Q: How does this antibody Fv sit on its target, an HTH merR-type domain-containing protein from a Candidatus Raymondbacteria bacterium?

Target: MTFAEKINPTTQSYSTQEIAEGLKMPAEMINKLKRIGLITPELLSDDHYSFKTVKFIEQYWSANAAKMLNVKP

Starting design: VH: EVQLVESGGGVVQPGGSLRLSCAVSGFTYGSYSMHWVRQAPGKGLDWVSLITDDGGDTYYADSVKGRFTISRDSSKNSLYLQMNSLRTEDTALYYCAKFRIYLTGDGNSVIVIWGQGTMVTVSS VL: DIQMTQSPSSLSASVGDRVTITCRASQSISSVVNWYQQKPGKAPKLLIYVNDNLASGVPSRFSGSGSGTDFTLTISSLQPEDFATYYCQQLWFATWTFGPGTKVDIK

A model of the two together, with the target as the first chain:
Amino acid sequence: MTFAEKINPTTQSYSTQEIAEGLKMPAEMINKLKRIGLITPELLSDDHYSFKTVKFIEQYWSANAAKMLNVKP
Amino acid sequence: EVQLVESGGGVVQPGGSLRLSCAVSGFTYGSYSMHWVRQAPGKGLDWVSLITDDGGDTYYADSVKGRFTISRDSSKNSLYLQMNSLRTEDTALYYCAKFRIYLTGDGNSVIVIWGQGTMVTVSS
Amino acid sequence: DIQMTQSPSSLSASVGDRVTITCRASQSISSVVNWYQQKPGKAPKLLIYVNDNLASGVPSRFSGSGSGTDFTLTISSLQPEDFATYYCQQLWFATWTFGPGTKVDIK
Repeated sequence: MTFAEKINPTTQSYSTQEIAEGLKMPAEMINKLKRIGLITPELLSDDHYSFKTVKFIEQYWSANAAKMLNVKP
Repeated sequence: EVQLVESGGGVVQPGGSLRLSCAVSGFTYGSYSMHWVRQAPGKGLDWVSLITDDGGDTYYADSVKGRFTISRDSSKNSLYLQMNSLRTEDTALYYCAKFRIYLTGDGNSVIVIWGQGTMVTVSS
Repeated sequence: DIQMTQSPSSLSASVGDRVTITCRASQSISSVVNWYQQKPGKAPKLLIYVNDNLASGVPSRFSGSGSGTDFTLTISSLQPEDFATYYCQQLWFATWTFGPGTKVDIK
């Protein structure tokens, strides 16, 4: 069962740390996706994300983790 | 509304340097990235570099690594591209762009805005 | 490195024609593809983002599709203002790669 399948769809938002722990991914990678403009936190938030965004982070990470970890400046 | 105006282009010899500027007006809530994209006369679009809105991360196309430096000055609301060791193949119209999309496909806060470009000509 | 190709490189079409432009990535990775329209002397304009989402203010005659390595932009009924060059763009994390472009000319 994936992290996204285990979380309650009616929960409004999830912190960067909750997502990082649930997906076993670096919290800084979530922050990089935000800072480069590929994901956006909920309105008036800088680190909380909707369930829909969490599902996309999970899918993106599972498909791209090795390559994302190796991107050089 | 957000507007981007590039400046600093010109004619320079190979091996020379130029600094491009992009004046950013308007305000954007939340995170985004700023980019330089170039277009040689009669050719397609060629991505050059990005910087995050907080200036903490930069990325470059392989063709410009080590020669170009992207930076920003939030106090002046400006984006810069320092170009060193210029080559004839760097000749292009240089656009700056402001960028944010949702990977979820929700278009409500999508930002893709381009300036009109500044021309750089590298020739002997 | 990801390479992008576009087909055709140019085409001639009449007002009312259905136009299909394809874009192919050199690698089959989970991709985000955007499509842009560019008219001479103007900056590019976003048409489609994240494969198939219509950008704000873009007419519904534009649509995008595709996955993996193959992506398509379709104009269902070409209008006079649609004569332009069209670019696909691969977004992979922090790296942008543009296709070489497809020029759509009046027949």

A: All structures and outcomes here are computed predictions, not laboratory measurements. H: and L: mark the antibody's heavy and light chains, each numbered sequentially; unprefixed residues are the target's.

CDR-H3 runs along Gly37, Leu38 and Thr40, while H:Asp57 forms a salt bridge with Arg35. In CDR-L3, L:Trp92 hydrogen-bonds to Asn64, and L:Phe93 lies against Met29, Lys32, Leu33, Ile36, Met68 and Val71.

Q: What happens with H:phenylalanine 99 to leucine, H:tyrosine 102 to phenylalanine and L:phenylalanine 93 to arginine?

A: H:Phe99 touches Leu38, H:Tyr102 touches Thr40, and L:Phe93 covers that largely hydrophobic patch. The variant ranks lower than the start, which remains the current lead. No reliable pose emerges. A charge in the patch may be costly, but this step cannot separate the mutations.

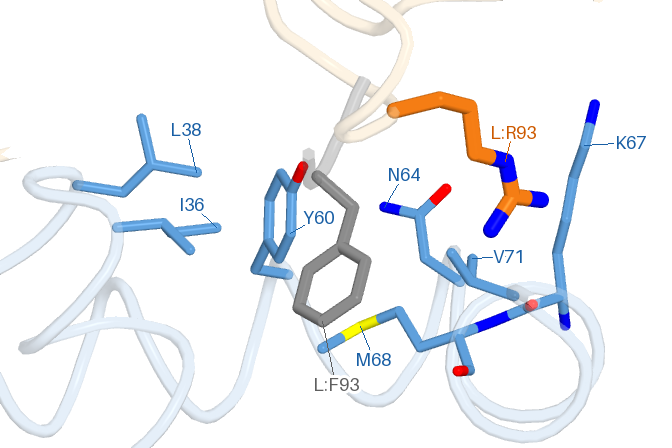
L:phenylalanine 93 to arginine is overlaid on the earlier pose, with the old side chain gray, the new one orange and target residues, including Ile36, Met68 and Val71, blue. These views use one predicted model apiece and draw its polar contacts as dashes; the discussion ignores those that don't recur across predictions.

Q: And H:phenylalanine 99 to methionine with H:isoleucine 101 to glutamate?

A: Both original residues contact Leu38, and H:Ile101 shares a backbone hydrogen bond with Gly37. Predicted affinity is lower, so neither mutation stays. The pose is again uncertain, though glutamate is plausibly a poor neighbor for nonpolar Leu38.

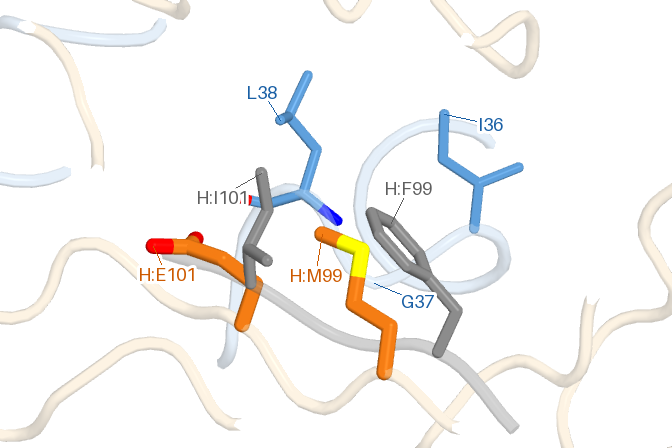
H:isoleucine 101 to glutamate and H:phenylalanine 99 to methionine appear with Ile36, Gly37 and Leu38.

Q: What about H:tyrosine 102 to glycine alone?

A: The tyrosine rests on Thr40. This variant ranks higher and becomes the current lead. Glycine only grazes Leu38, Ile39 and Thr40, so the benefit may come from letting the loop settle without a bulky ring.

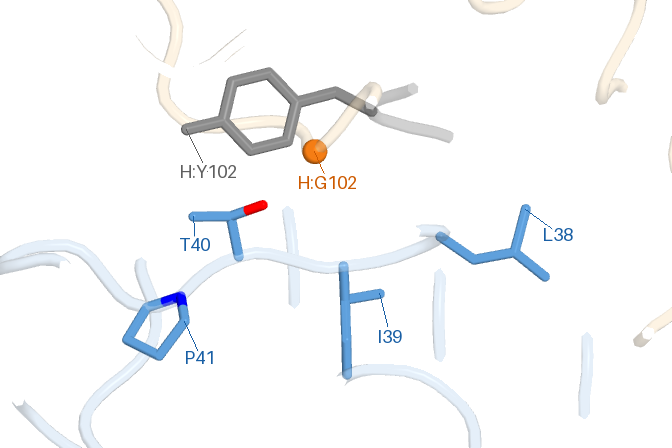
H:tyrosine 102 to glycine is shown beside Leu38, Ile39, Thr40 and Pro41.

Q: How does L:valine 32 to isoleucine fare?

A: The valine, in CDR-L1, contacts Phe56 and Tyr60. Predicted affinity is about the same, and the current lead stands. Isoleucine keeps Phe56 and trades Tyr60 for Leu38, apparently an even exchange.

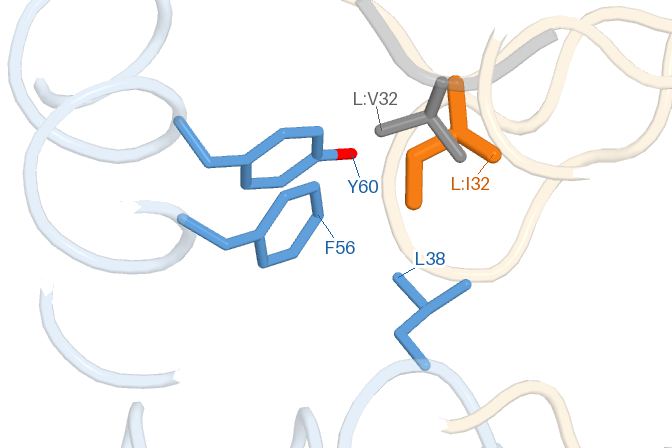
L:valine 32 to isoleucine is shown with Leu38, Phe56 and Tyr60.

Q: What of H:serine 31 to tyrosine, H:glycine 102 to leucine and L:leucine 91 to methionine?

A: H:Ser31 in CDR-H1 touches Lys34, H:Gly102 skims Leu38 through Thr40, and L:Leu91 meets Leu38. The combination underperforms in silico and is dropped. H:Tyr31 adds a hydrogen bond to Asp46, H:Leu102 rests on Thr40, and L:Met91 keeps Leu38. Elsewhere, H:Tyr29 loses Leu44 and L:Phe93 loses Met29. Renewed bulk at H:102 is one possible cause.

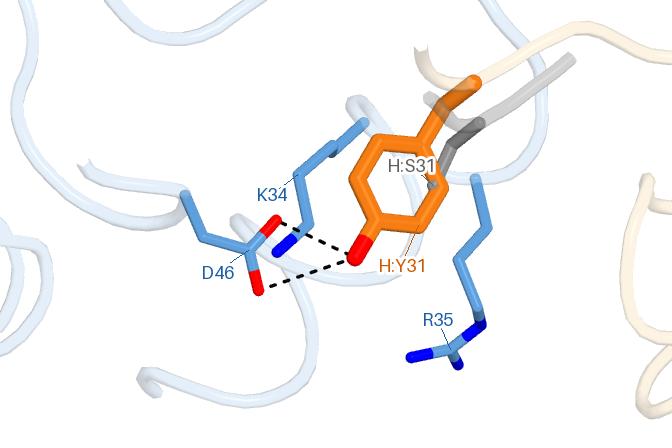
H:serine 31 to tyrosine appears near Lys34, Arg35 and Asp46.

Q: And H:tyrosine 29 to arginine, H:isoleucine 101 to asparagine and L:phenylalanine 93 to tyrosine?

A: H:Tyr29 lies against Leu44 and Ser45, H:Ile101 against Gly37 and Leu38, and L:Phe93 in its hydrophobic patch. This ranks lower, leaving the current lead in place. H:Arg29 keeps Leu44, and H:Asn101 keeps the Gly37 bond but loses Leu38. L:Tyr93 leaves the patch for Lys67, while L:Trp92 shifts toward Phe56 and Tyr60. Added polarity at nonpolar contacts may be the problem.

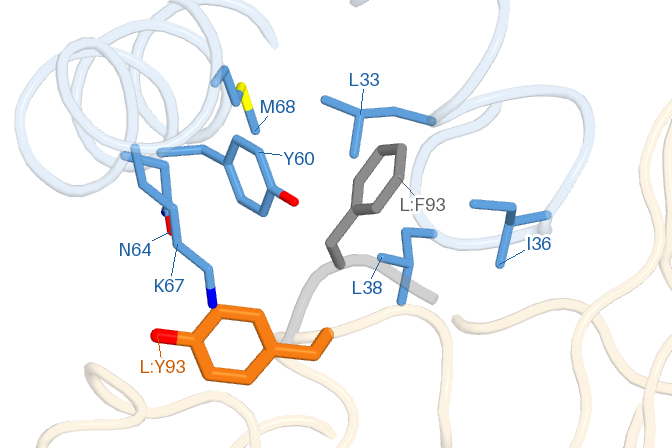
L:phenylalanine 93 to tyrosine is shown among residues including Ile36, Tyr60, Lys67 and Met68.

Q: What does H:tyrosine 29 to serine do?

A: It removes the ring touching Leu44 and Ser45. The ranking is essentially unchanged, and tyrosine stays. Serine scarcely reaches Leu44, while H:Thr104 picks up Glu42, so the ring's contacts seem dispensable.

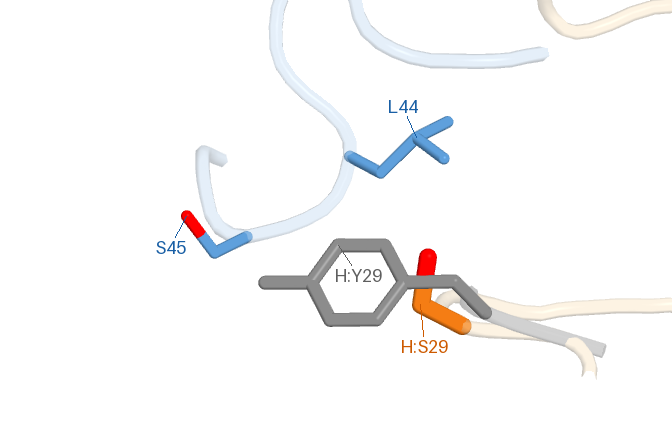
H:tyrosine 29 to serine appears beside Leu44 and Ser45.

Q: And H:leucine 50 to aspartate?

A: This CDR-H2 leucine sits against Ile36. Predicted affinity is lower with aspartate, so leucine is retained. H:Asp50 makes no lasting target contact, probably because a short, charged side chain cannot replace hydrophobic packing.

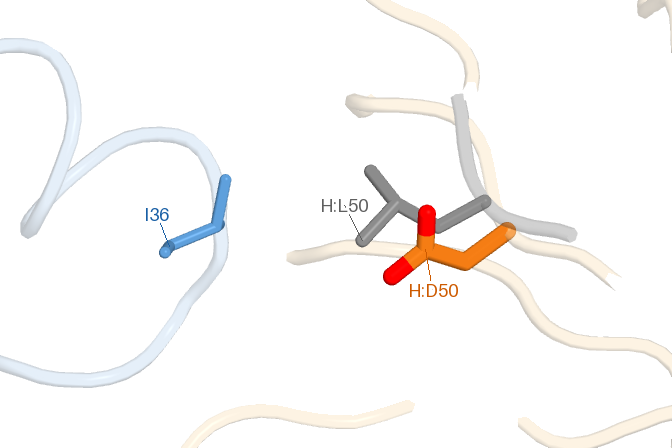
H:leucine 50 to aspartate is shown with Ile36.

Q: How about H:threonine 52 to tyrosine?

A: The threonine, also in CDR-H2, touches Arg35. The variant ranks far lower and is set aside. Tyrosine contacts Arg35 and Ile36, but the H:Asp57 salt bridge to Arg35 disappears, as does H:Tyr29's contact with Leu44. The large ring likely disrupts the charge pairing.

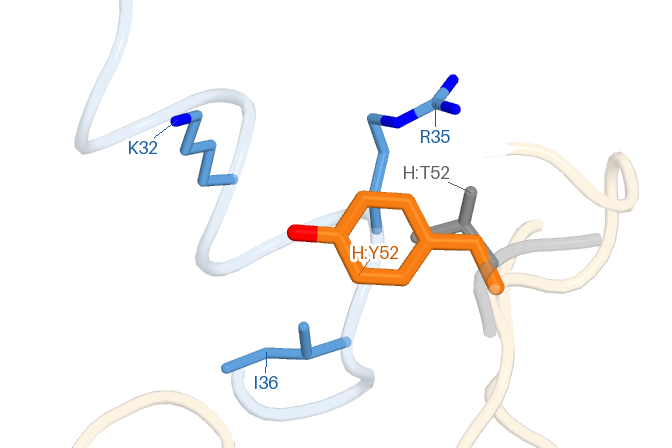
H:threonine 52 to tyrosine appears with Lys32, Arg35 and Ile36.

Q: What follows from H:aspartate 57 to threonine, H:arginine 100 to histidine and L:serine 31 to arginine?

A: H:Asp57 supplies that salt bridge, H:Arg100 leans on Thr40, and L:Ser31 has no stable partner. Predicted affinity is much lower, and none is kept. H:Thr57 and L:Arg31 make no persistent contact, H:His100 hydrogen-bonds to Thr40, and L:Phe93 loses Ile36 and Val71. The missing bridge echoes the previous step, although replacing H:Arg100 could matter as much.

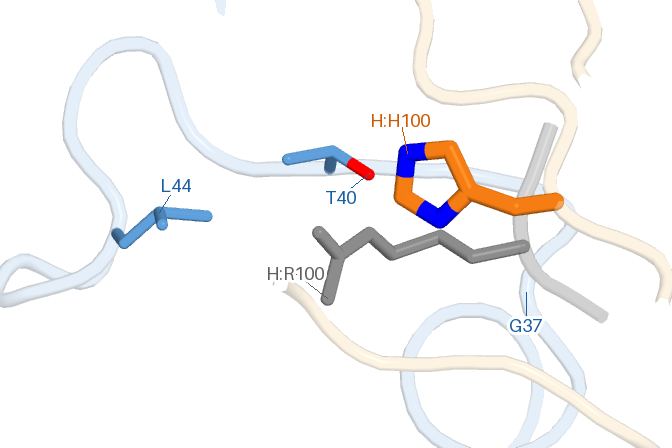
H:arginine 100 to histidine is shown near Gly37, Thr40 and Leu44.

Q: And H:glycine 102 to alanine with L:leucine 91 to methionine?

A: The glycine brushes Leu38 through Thr40, and the leucine contacts Leu38. The pair ranks about level with the current lead and is not adopted. H:Ala102 touches Thr40, L:Met91 keeps Leu38, and L:Val32 gains it. Both mutations seem tolerated, which points to H:Tyr31 or H:Leu102 in the earlier decline involving L:Met91.

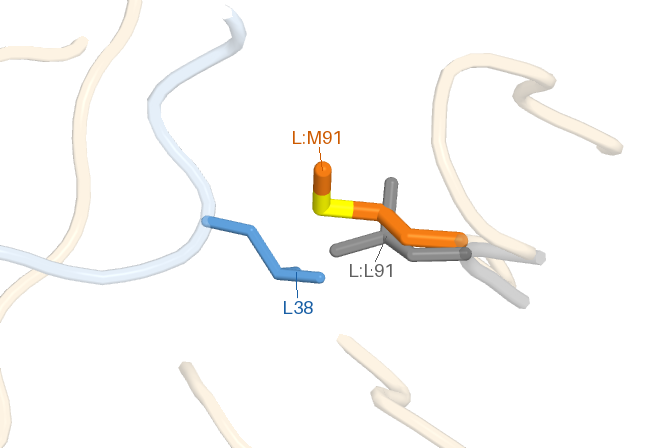
L:leucine 91 to methionine appears beside Leu38.

Q: What about H:serine 31 to asparagine with H:glycine 105 to tyrosine?

A: The serine touches Lys34, while the glycine, in CDR-H3, has no consistent target contact. The pair outperforms the current lead in silico, and both carry forward. H:Asn31 hydrogen-bonds to the backbone of Lys34 and Ile39. H:Tyr105 nestles against Thr11, Glu42 and Ser50, hydrogen-bonds to the backbone of Gln12 and Phe51, and bonds to Glu42 through its own backbone. H:Thr104 also gains Glu42. Either mutation could help by satisfying exposed backbone groups.

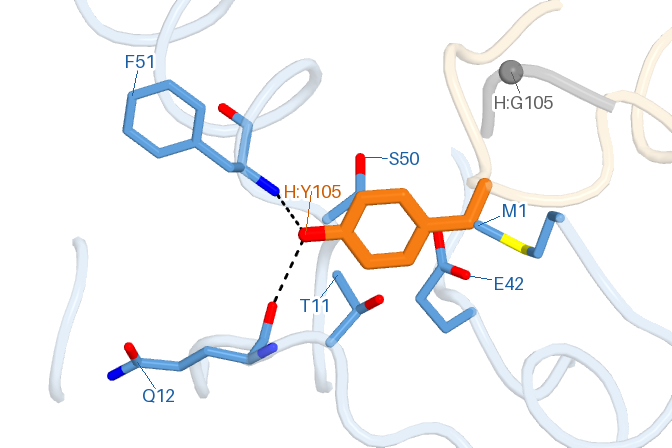
H:glycine 105 to tyrosine is shown near Thr11, Gln12, Glu42, Ser50 and Phe51, with the old binder overlaid on the new pose.

Q: And H:isoleucine 101 to leucine, L:valine 32 to isoleucine and L:alanine 94 to proline?

A: H:Ile101 touches Leu38 and bonds through its backbone to Gly37 and Thr40. L:Val32 meets Phe56 and Tyr60, and L:Ala94 just reaches Ile36. Predicted affinity is higher, making this the current lead. H:Leu101 preserves its contacts, L:Ile32 adds Gln59, and L:Pro94 grazes Lys67 and Val71. H:Asp57 gains Pro73, H:Leu103 gains Phe56 and L:Trp92 gains Ala63, while H:Tyr29 loses Leu44 and L:Phe93 loses Met29 and Leu33. Proline may stiffen CDR-L3, but its effect is not isolated; L:Ile32 alone makes little difference in the earlier step.

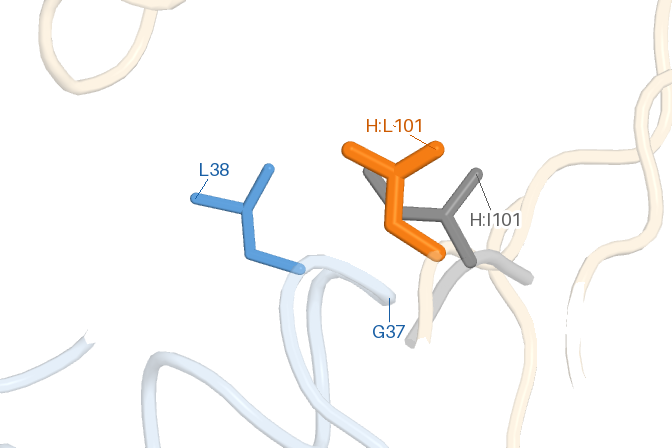
H:isoleucine 101 to leucine appears with Gly37 and Leu38.

Q: What does H:arginine 100 to threonine do?

A: The arginine lies against Thr40. Without it the design ranks far lower, so it stays. Threonine only skims Gly37 and Thr40. Although L:Pro94 settles onto Val71, H:Asn31 loses its bonds to the target backbone and H:Leu50 loses Ile36. The long arginine side chain may brace the surrounding interface.

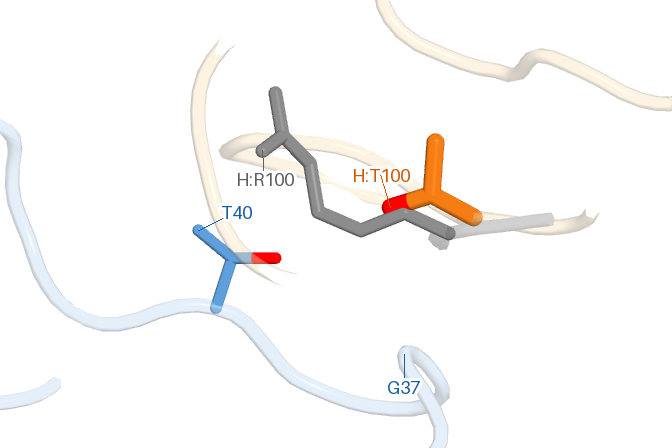
H:arginine 100 to threonine is shown beside Gly37 and Thr40.

Q: How about H:valine 110 to leucine with L:serine 30 to glycine?

A: The valine has no regular target contact, and the serine lightly touches Gln59 and Ala63. This underperforms in silico, so the current lead holds. H:Leu110 still lacks a partner, and L:Gly30 brushes Gln59. L:Asn53 gains a hydrogen bond to Lys52, but H:Asp57 and H:Tyr59 lose Pro73, and H:Thr104 loses Thr40. The mutated residues' own contacts do not explain the decline.

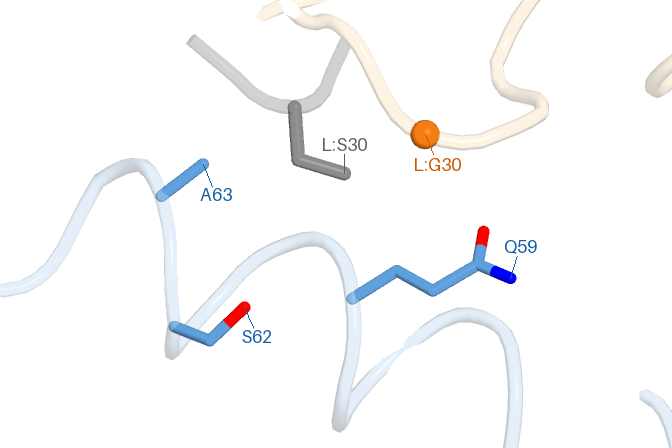
L:serine 30 to glycine appears near Gln59, Ser62 and Ala63.

Q: And H:asparagine 31 to glycine, L:leucine 91 to phenylalanine and L:phenylalanine 93 to serine?

A: H:Asn31 bonds to Lys34 and Ile39, and L:Leu91 contacts Leu38 and Tyr60. L:Phe93 now sits among Lys32, Ile36, Tyr60, Asn64, Lys67, Met68 and Val71. Predicted affinity is lower, and the mutations are discarded. H:Gly31 and L:Ser93 retain only glancing contacts, while L:Phe91 meets Leu38 and Phe56. The Arg35 salt bridge moves from H:Asp57 to H:Asp54, and contacts with Pro73 vanish. Losing the amide and the L:Phe93 ring probably outweighs the gains.

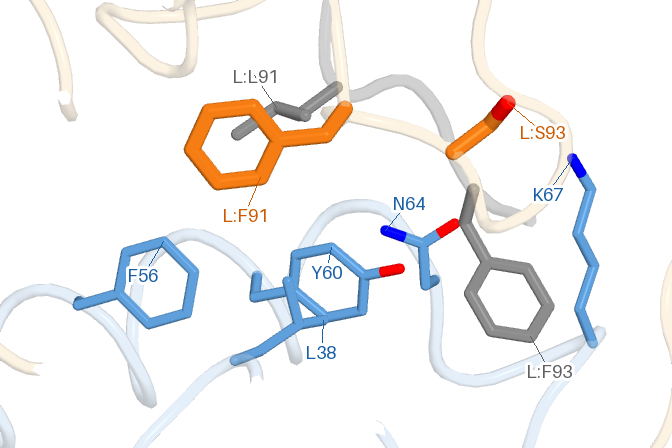
L:phenylalanine 93 to serine and L:leucine 91 to phenylalanine appear with Leu38, Phe56, Tyr60, Asn64 and Lys67, with the old binder overlaid on the new pose.

Q: Where does that leave the design?

A: The best design ranks far higher than the start and has a confidently predicted interface. It carries H:Asn31, H:Leu101, H:Gly102, H:Tyr105, L:Ile32 and L:Pro94.

Its sequence: VH: EVQLVESGGGVVQPGGSLRLSCAVSGFTYGNYSMHWVRQAPGKGLDWVSLITDDGGDTYYADSVKGRFTISRDSSKNSLYLQMNSLRTEDTALYYCAKFRLGLTYDGNSVIVIWGQGTMVTVSS VL: DIQMTQSPSSLSASVGDRVTITCRASQSISSIVNWYQQKPGKAPKLLIYVNDNLASGVPSRFSGSGSGTDFTLTISSLQPEDFATYYCQQLWFPTWTFGPGTKVDIK

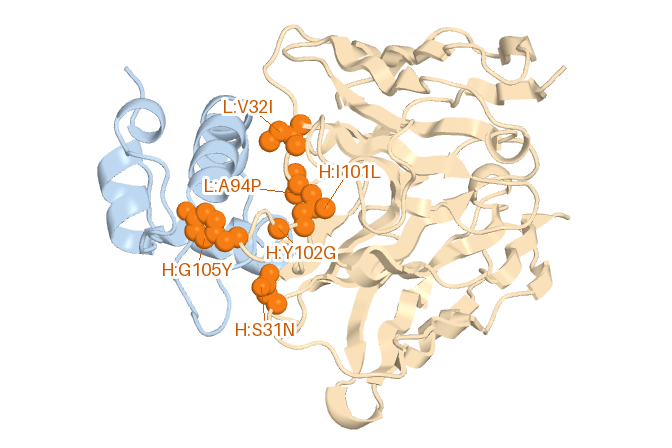
The whole final complex shows the target in pale blue and the binder in pale orange, with side chains that differ from the start as orange spheres.

Q: What does this target want from a binder?

A: The predictions favor hydrophobic side chains around Ile36 and Leu38: leucine at H:50, leucine or isoleucine at H:101, and phenylalanine at L:93. Around that core they favor H:Arg100 against Thr40, H:Asp57 paired with Arg35, and a small residue at H:102. H:Asn31 and H:Tyr105, favored as a pair, add hydrogen bonds to the target's backbone.

Single mutations argue against a bulky ring at H:52, aspartate at H:50 and shortening H:Arg100. Combined mutations suggest, less firmly, avoiding polar or charged replacements at H:101 and L:93.